Minibinder design against a DUF2141 domain-containing protein

A loop tryptophan, its broad indole ring available to both nonpolar side chains and hydrogen bonds, marks the binding site on this DUF2141 domain-containing protein from Alteromonadales. The binder is a helical protein of 91 residues. All structures here are computer models, and every effect on binding is predicted from them rather than measured.

Target sequence: MQTNTVNAQSHSTPTFTVKVTNIDKDRGGNIMVMLFSQDGFPKVHSKALSIQTHKAESSELLFSFEQTLEEIAVKVLHDENEDTKVTKNWTGIWPKDGLGFTNQQKVTLTGPPNYKNSKVSKAQYQKGLFIAVVYP

Starting binder: SLEEEREAAAYQLGNMRELFRLGKELYERARAGEATLKSYRDALEGLELFKAFRRTAKKNGYLGKNAEEIRRKAKRFEEMAKEFKELVEAN

A model of the two together, with the target as the first chain:
């Protein structure tokens, strides 16, 4: 027979923070911060482990997450039209929205960042992450 | 890895070809009387992106046998952008 007394002590998962900087608040919309495992990073937003969204009302915003995985990658999207997707320019080839990634990764002319270069360990993210938005 | 380089090369070649096609389409409409400041700015944006992809592909050695095709497209894209500017300035 299991008792709840030993297991009833609350052990909340520690929070960690992501400070998003270089936000151009005059563009409006929302800042989305998305946590990923390797699965689906960086393009498949429905596979994000967690998503927090705040109004883009400041040049800097602080987001709080709970996570227990040993590795994650983080993607930031300045979602100006609030459709939760990366808006492309008129060509459909190049992003129009501001983007940010862990380890200062960015979209380049050879493609989007990969998980290997974007991942951070639990020890790293528990100290707090800083991600600057890069606008095209 | 070799697979990653092949994918990057295909990505860059495909994008340069598509940017040229889109730019040519804008230019043809401009010649048909649809020249605007917006469509000209779009054409310039497409050209600059084409040139950026080309520089990166050249640096990485991705053009190979396609280098002459891309060079001709680059030259033609520049010519179209110059003529586009003249069409907009005439109106």

That tryptophan is W90. It shares one target loop segment with N89, T91, I93 and W94, while L109 through P112 form another. The binder meets both with helices 1 and 2. Below, residues numbered 89 or higher belong to the target, and the rest to the binder. Each candidate is compared with the working design, the best so far, which is initially the starting binder.

Candidate 1. Y11Q/D42I alters both helices. Y11 lies against target L109, T110 and G111, while D42 touches W90 and hydrogen-bonds to it through its own backbone. Predicted affinity is far lower, and the edits are dropped. The complex cannot be modelled reliably. Glutamine may be a poor substitute for a broad ring over the loop, but I42 could also be responsible.

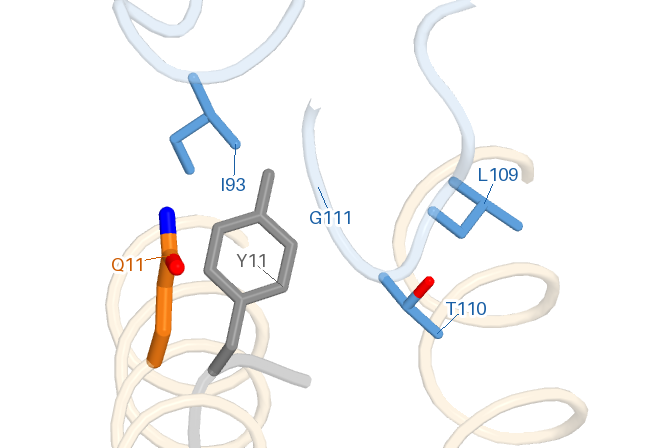
Y11Q beside target I93, L109, T110 and G111, with the old side chain gray, the new one orange and target residues blue. These views use one predicted model apiece and draw its polar contacts as dashes; the description keeps to bonds found in a majority of the models.

Candidate 2. A52L/T56V changes two helix 2 residues that both rest against target L109. The pair is expected to hurt binding and is not kept. L52 and V56 still touch L109, so the contacts do not explain the loss. Extra bulk or hydrophobicity here may simply be unhelpful.

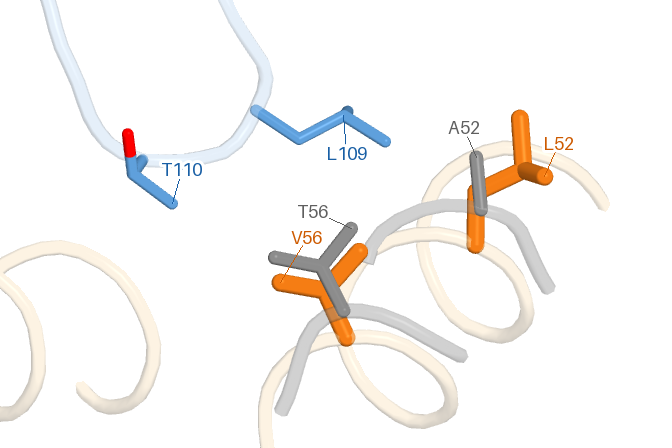
A52L and T56V with target L109 and T110.

Candidate 3. L19F/L49Y replaces two leucines with aromatics. L19 on helix 1 contacts target T91 and I93, and L49 on helix 2 contacts W94. This is predicted to weaken binding, so both leucines stay. F19 keeps the same partners, and Y49 adds contact with T91 and a hydrogen bond to N89. Although E45 now leans on W90, the E45–N89 and D42–W90 hydrogen bonds disappear, as does F53's contact with I93. The larger rings probably displace their neighbours.

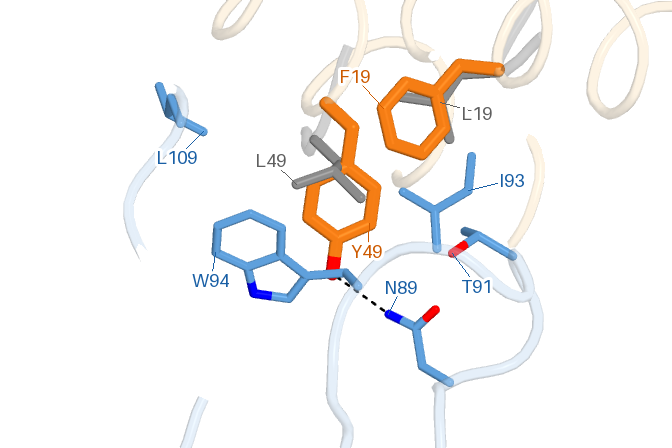
L19F and L49Y among target N89, T91, I93, W94 and L109.

Candidate 4. Q12R/L19K puts positive charges on helix 1, where Q12 hydrogen-bonds to the backbone of target L109 and L19 meets T91 and I93. The combination is predicted to impair binding severely and is discarded. No dependable bound structure emerges. These target residues are uncharged, so covering either new charge is likely to be costly.

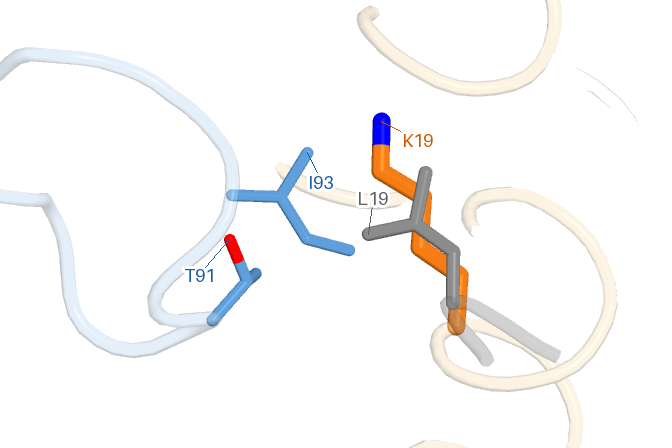
L19K near target T91 and I93, overlaid on the working design's pose.

Candidate 5. L19F/L49E revisits the leucines that touch target T91 and I93 (L19) and W94 (L49). Predicted affinity falls sharply, and the working design stands. The binder's placement is uncertain. Since F19 gives a smaller loss alongside Y49, the glutamate is the likely aggravating edit, placing a negative charge where leucine meets an indole ring.

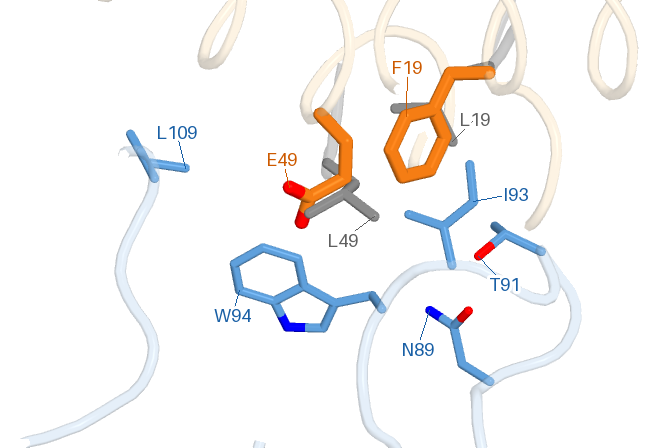
L19F and L49E with target N89, T91, I93, W94 and L109.

Candidate 6. L19I/R55A swaps the leucine against target T91 and I93 for its isomer and shortens a helix 2 arginine that has no lasting target contact. The pair is predicted to improve binding and becomes the working design. I19 touches I93 but no longer T91, and A55 stays off the interface. Isoleucine's shape may suit I93, or helix-favoring alanine may steady helix 2; neither edit is tested alone.

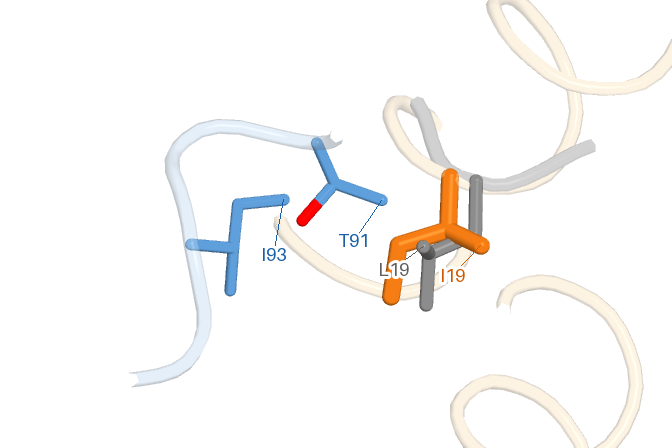
L19I next to target T91 and I93.

Candidate 7. Q12R/F53N edits a glutamine that now touches target L109 and T110, besides bonding to the L109 backbone, and a helix 2 phenylalanine lying against I93, W94 and L109. Binding is predicted to weaken greatly, and neither edit is kept. The models give no trustworthy complex. A small polar asparagine probably cannot cover the hydrophobic patch between the loops, and R12 may add to the cost.

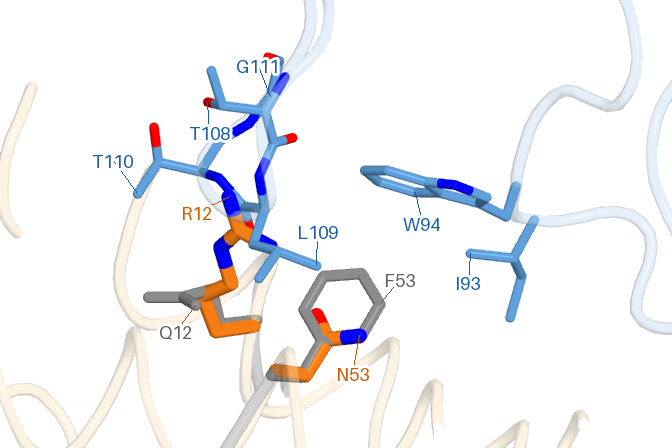
Q12R and F53N with target I93, W94 and T108 through G111, overlaid on the working design's pose.

Candidate 8. Q12K/N15M changes Q12, at target L109 and T110, and N15, one helical turn away against I93. The edits are expected to hurt badly and are set aside. No bound arrangement is well supported. As with R12, a long cationic side chain may suit this uncharged loop poorly, though M15's share is unknown.

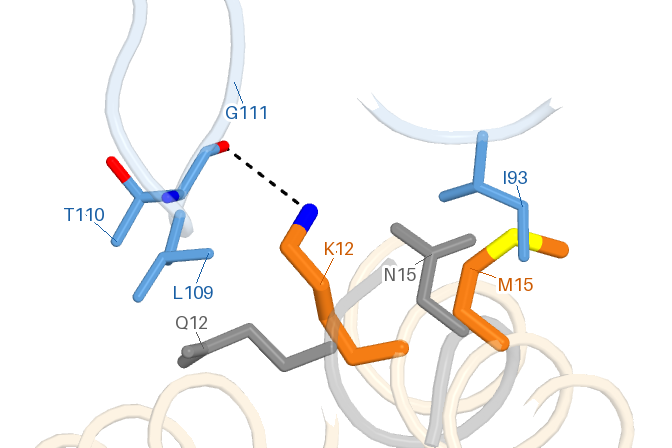
Q12K and N15M beside target I93, L109, T110 and G111.

Candidate 9. G23W/F53I replaces a helix 1 glycine that only grazes target W90 and the ring that spans I93, W94 and L109. Predicted affinity is much lower, so the working design is unchanged. Without a reliable complex, the reasons are tentative: tryptophan may crowd W90, and isoleucine lacks phenylalanine's reach.

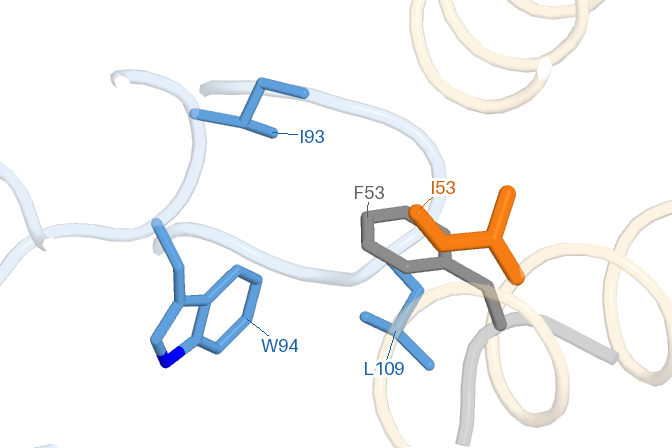
F53I with target I93, W94 and L109.

Candidate 10. L37R/L49F edits helix 2 at L37, which has no persistent target contact, and L49, which meets W94. The pair is predicted to impair binding heavily and is dropped. The binder finds no dependable position. A ring at 49 may be too bulky, as with Y49, or R37 may disturb the binder's own fold.

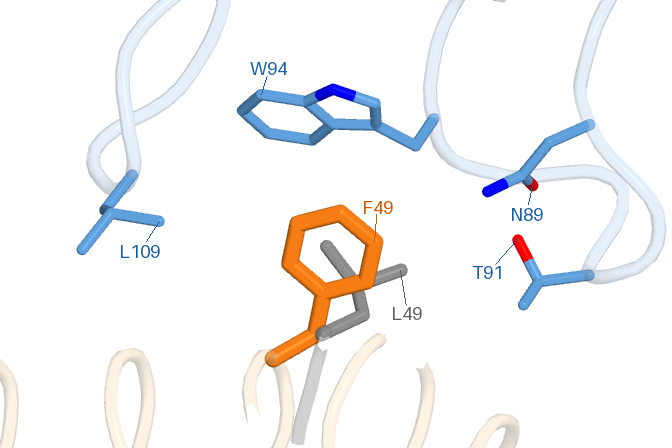
L49F among target N89, T91, W94 and L109.

Candidate 11. Q12V/K82R replaces the glutamine that touches target L109 and T110 and bonds to the L109 backbone, along with a helix 3 lysine off the interface. This is predicted to strengthen binding greatly, and both edits enter the working design. V12 touches only T110, and R82 makes no lasting target contact. The hydrogen bond to L109 is gone, as is the one from E45 to W90, so neither appears essential. Compact, nonpolar valine may fit T110 better than the longer Q, R or K, although a contribution from R82 cannot be excluded.

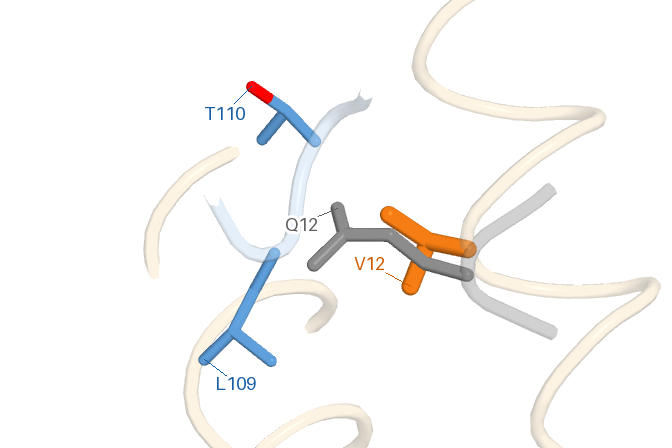
Q12V next to target L109 and T110.

Candidate 12. L22I/D42A changes L22, on helix 1 against target W90 and T91, and D42, which touches W90 and bonds to it through the backbone. Predicted affinity drops steeply, and the edits are discarded. Both new residues keep their partners, but the backbone hydrogen bond is lost. E45 switches its hydrogen bond from N89 to W90, and F53 trades I93 for W94. Alanine has the same backbone as aspartate, so the lost bond suggests a shift in how the binder sits.

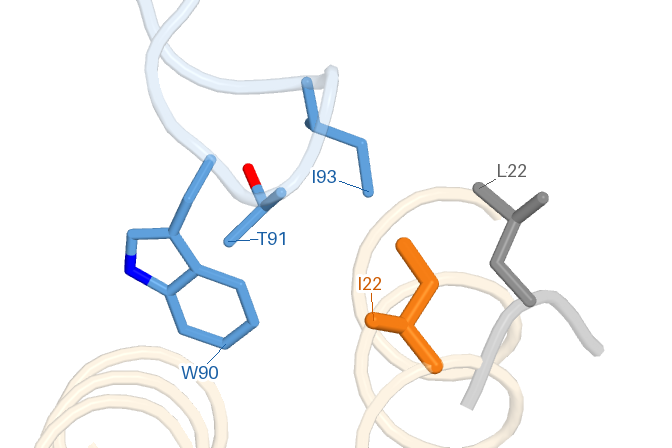
L22I with target W90, T91 and I93.

Candidate 13. G23S/T36S puts serine at the glycine skimming target W90 and at a binder loop threonine with no regular target contact. Predicted binding is essentially unchanged, and the working design stays. S23 also just brushes W90, and S36 remains clear of the target. These small changes appear to be tolerated at the margin.

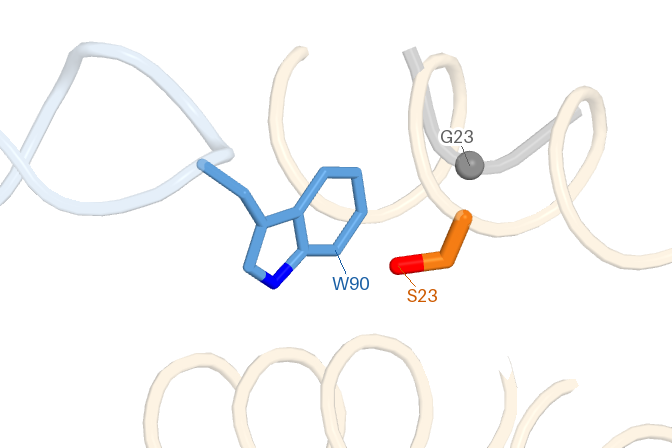
G23S beside target W90.

Candidate 14. A8Q/N60Q edits A8 on helix 1 and N60 on helix 2, both in marginal contact with target T110. The pair is expected to make little difference and is not adopted. Q8 settles against T110, while Q60 loses touch with it. The changes may offset each other, or these rim contacts may count for little.

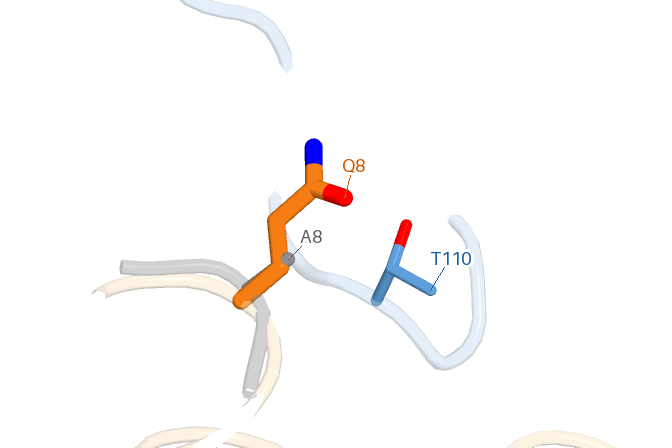
A8Q beside target T110.

Candidate 15. L26Y/E45A changes L26, on helix 1 against target W90, and E45, on helix 2, which touches and hydrogen-bonds to N89. A large drop in affinity is predicted, and both edits are dropped. Y26 still meets W90, but A45 loses N89 and only grazes W90, while F53 moves from I93 to W94. Losing the carboxylate that pairs with the N89 amide is a plausible cause, though the bulkier Y26 may contribute.

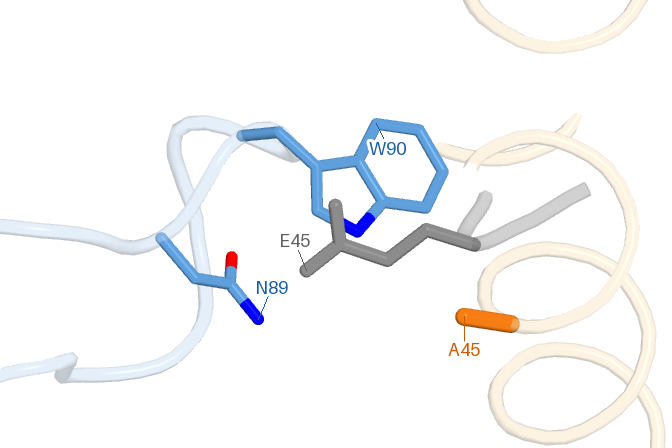
E45A with target N89 and W90.

Candidate 16. E45R/L49M replaces the glutamate bonded to target N89 and the leucine against W94. The change is expected to hurt binding greatly and is not kept. M49 retains W94, but R45 leaves N89 and hardly reaches W90, and F53 loses I93. Arginine's side chain cannot accept a hydrogen bond as glutamate's does, which may explain the lost link.

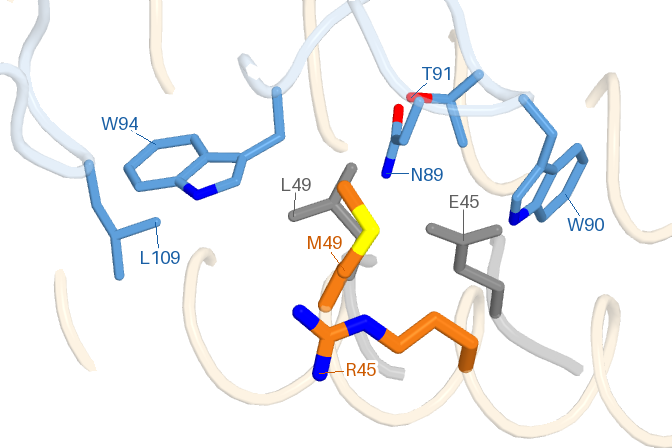
E45R and L49M among target N89, W90, T91, W94 and L109.

Candidate 17. F53L/Y62E edits F53, which in the working design bridges target I93 and L109, and a binder loop tyrosine that brushes T110. Predicted affinity is far lower, leaving the working design as it is. L53 reaches only L109, E62 has no steady contact, and L49 loses W94, although E45 gains a hydrogen bond to W90. Leucine seems too small to join the two loops.

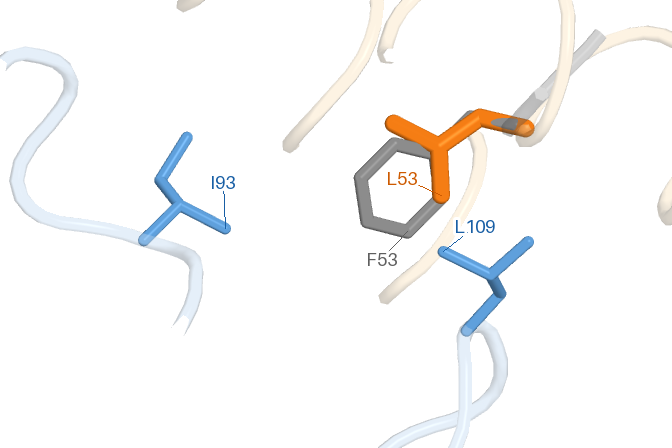
F53L with target I93 and L109.

Candidate 18. L26K/F53L changes the leucine against target W90 and the ring between I93 and L109. The pair is predicted to weaken binding severely and is set aside. K26 still touches W90 and I19 picks up T91, but L53 again misses I93, and the E45–N89 hydrogen bond is lost. Two large losses sharing L53 point toward that edit, though neither isolates it.

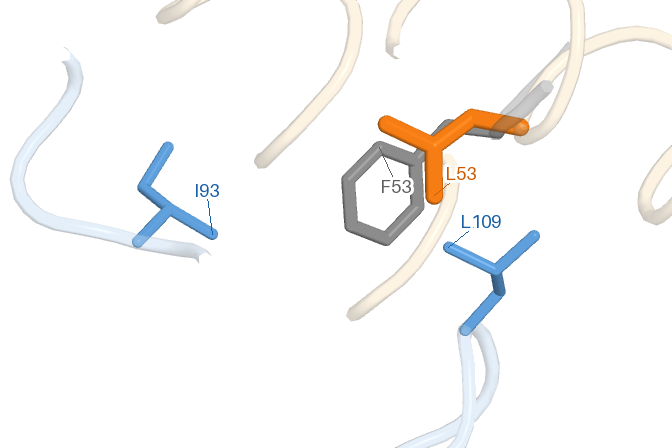
F53L near target I93 and L109.

Candidate 19. E45K/F53R places positive charges at the glutamate bonded to target N89 and the phenylalanine touching I93 and L109. This is predicted to impair binding greatly, and the edits are discarded. No credible complex is obtained. Lysine probably fails to replace the acceptor facing N89, and arginine brings charge to a hydrophobic patch.

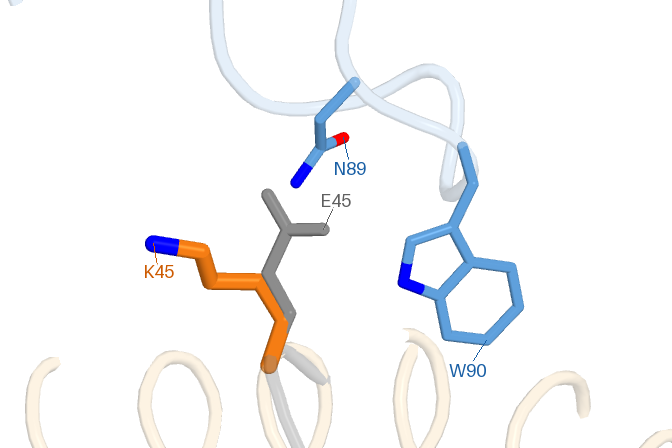
E45K with target N89 and W90, overlaid on the working design's pose.

The best design overall is candidate 11, which carries Q12V/L19I/R55A/K82R. Its interface is modelled with confidence, and its predicted affinity is far higher than the starting binder's.

Final binder: SLEEEREAAAYVLGNMREIFRLGKELYERARAGEATLKSYRDALEGLELFKAFRATAKKNGYLGKNAEEIRRKAKRFEEMAREFKELVEAN

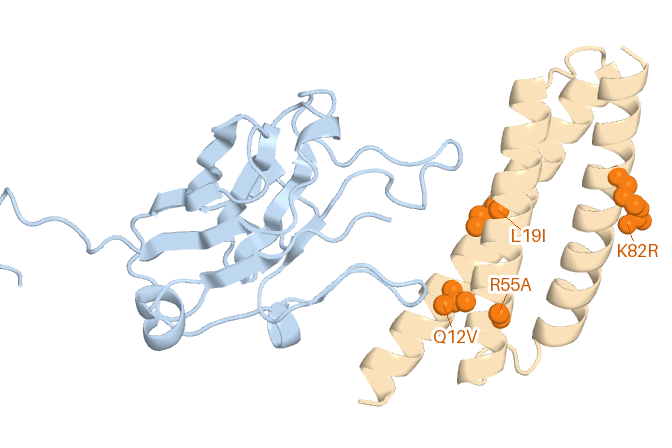
The whole final complex, with the target pale blue, the binder pale orange and side chains that differ from the start as orange spheres.

Against this target, the predictions favor a closely fitted, mostly nonpolar face with a few well-placed hydrogen bonds. Because the edits come in pairs, preferences at single positions remain inferences. Position 53 appears to need a phenylalanine-sized ring joining target I93 and L109. The L109–P112 segment is best served by aromatic Y11 and compact V12, with small A52 and T56 beside L109. I93 takes aliphatic I19, flanked by N15 and E18, and W94 takes L49. Around W90, the predictions favor keeping L22, L26 and D42 with its backbone hydrogen bond, along with E45 as an acceptor for N89.

They argue against positive charge at 12, 19, 26, 45 or 53, rings or an acid at 49, extra bulk at 52, and smaller side chains at 53. The rim is more forgiving, tolerating serine at 23 and glutamine at 8 and 60 with no predicted gain.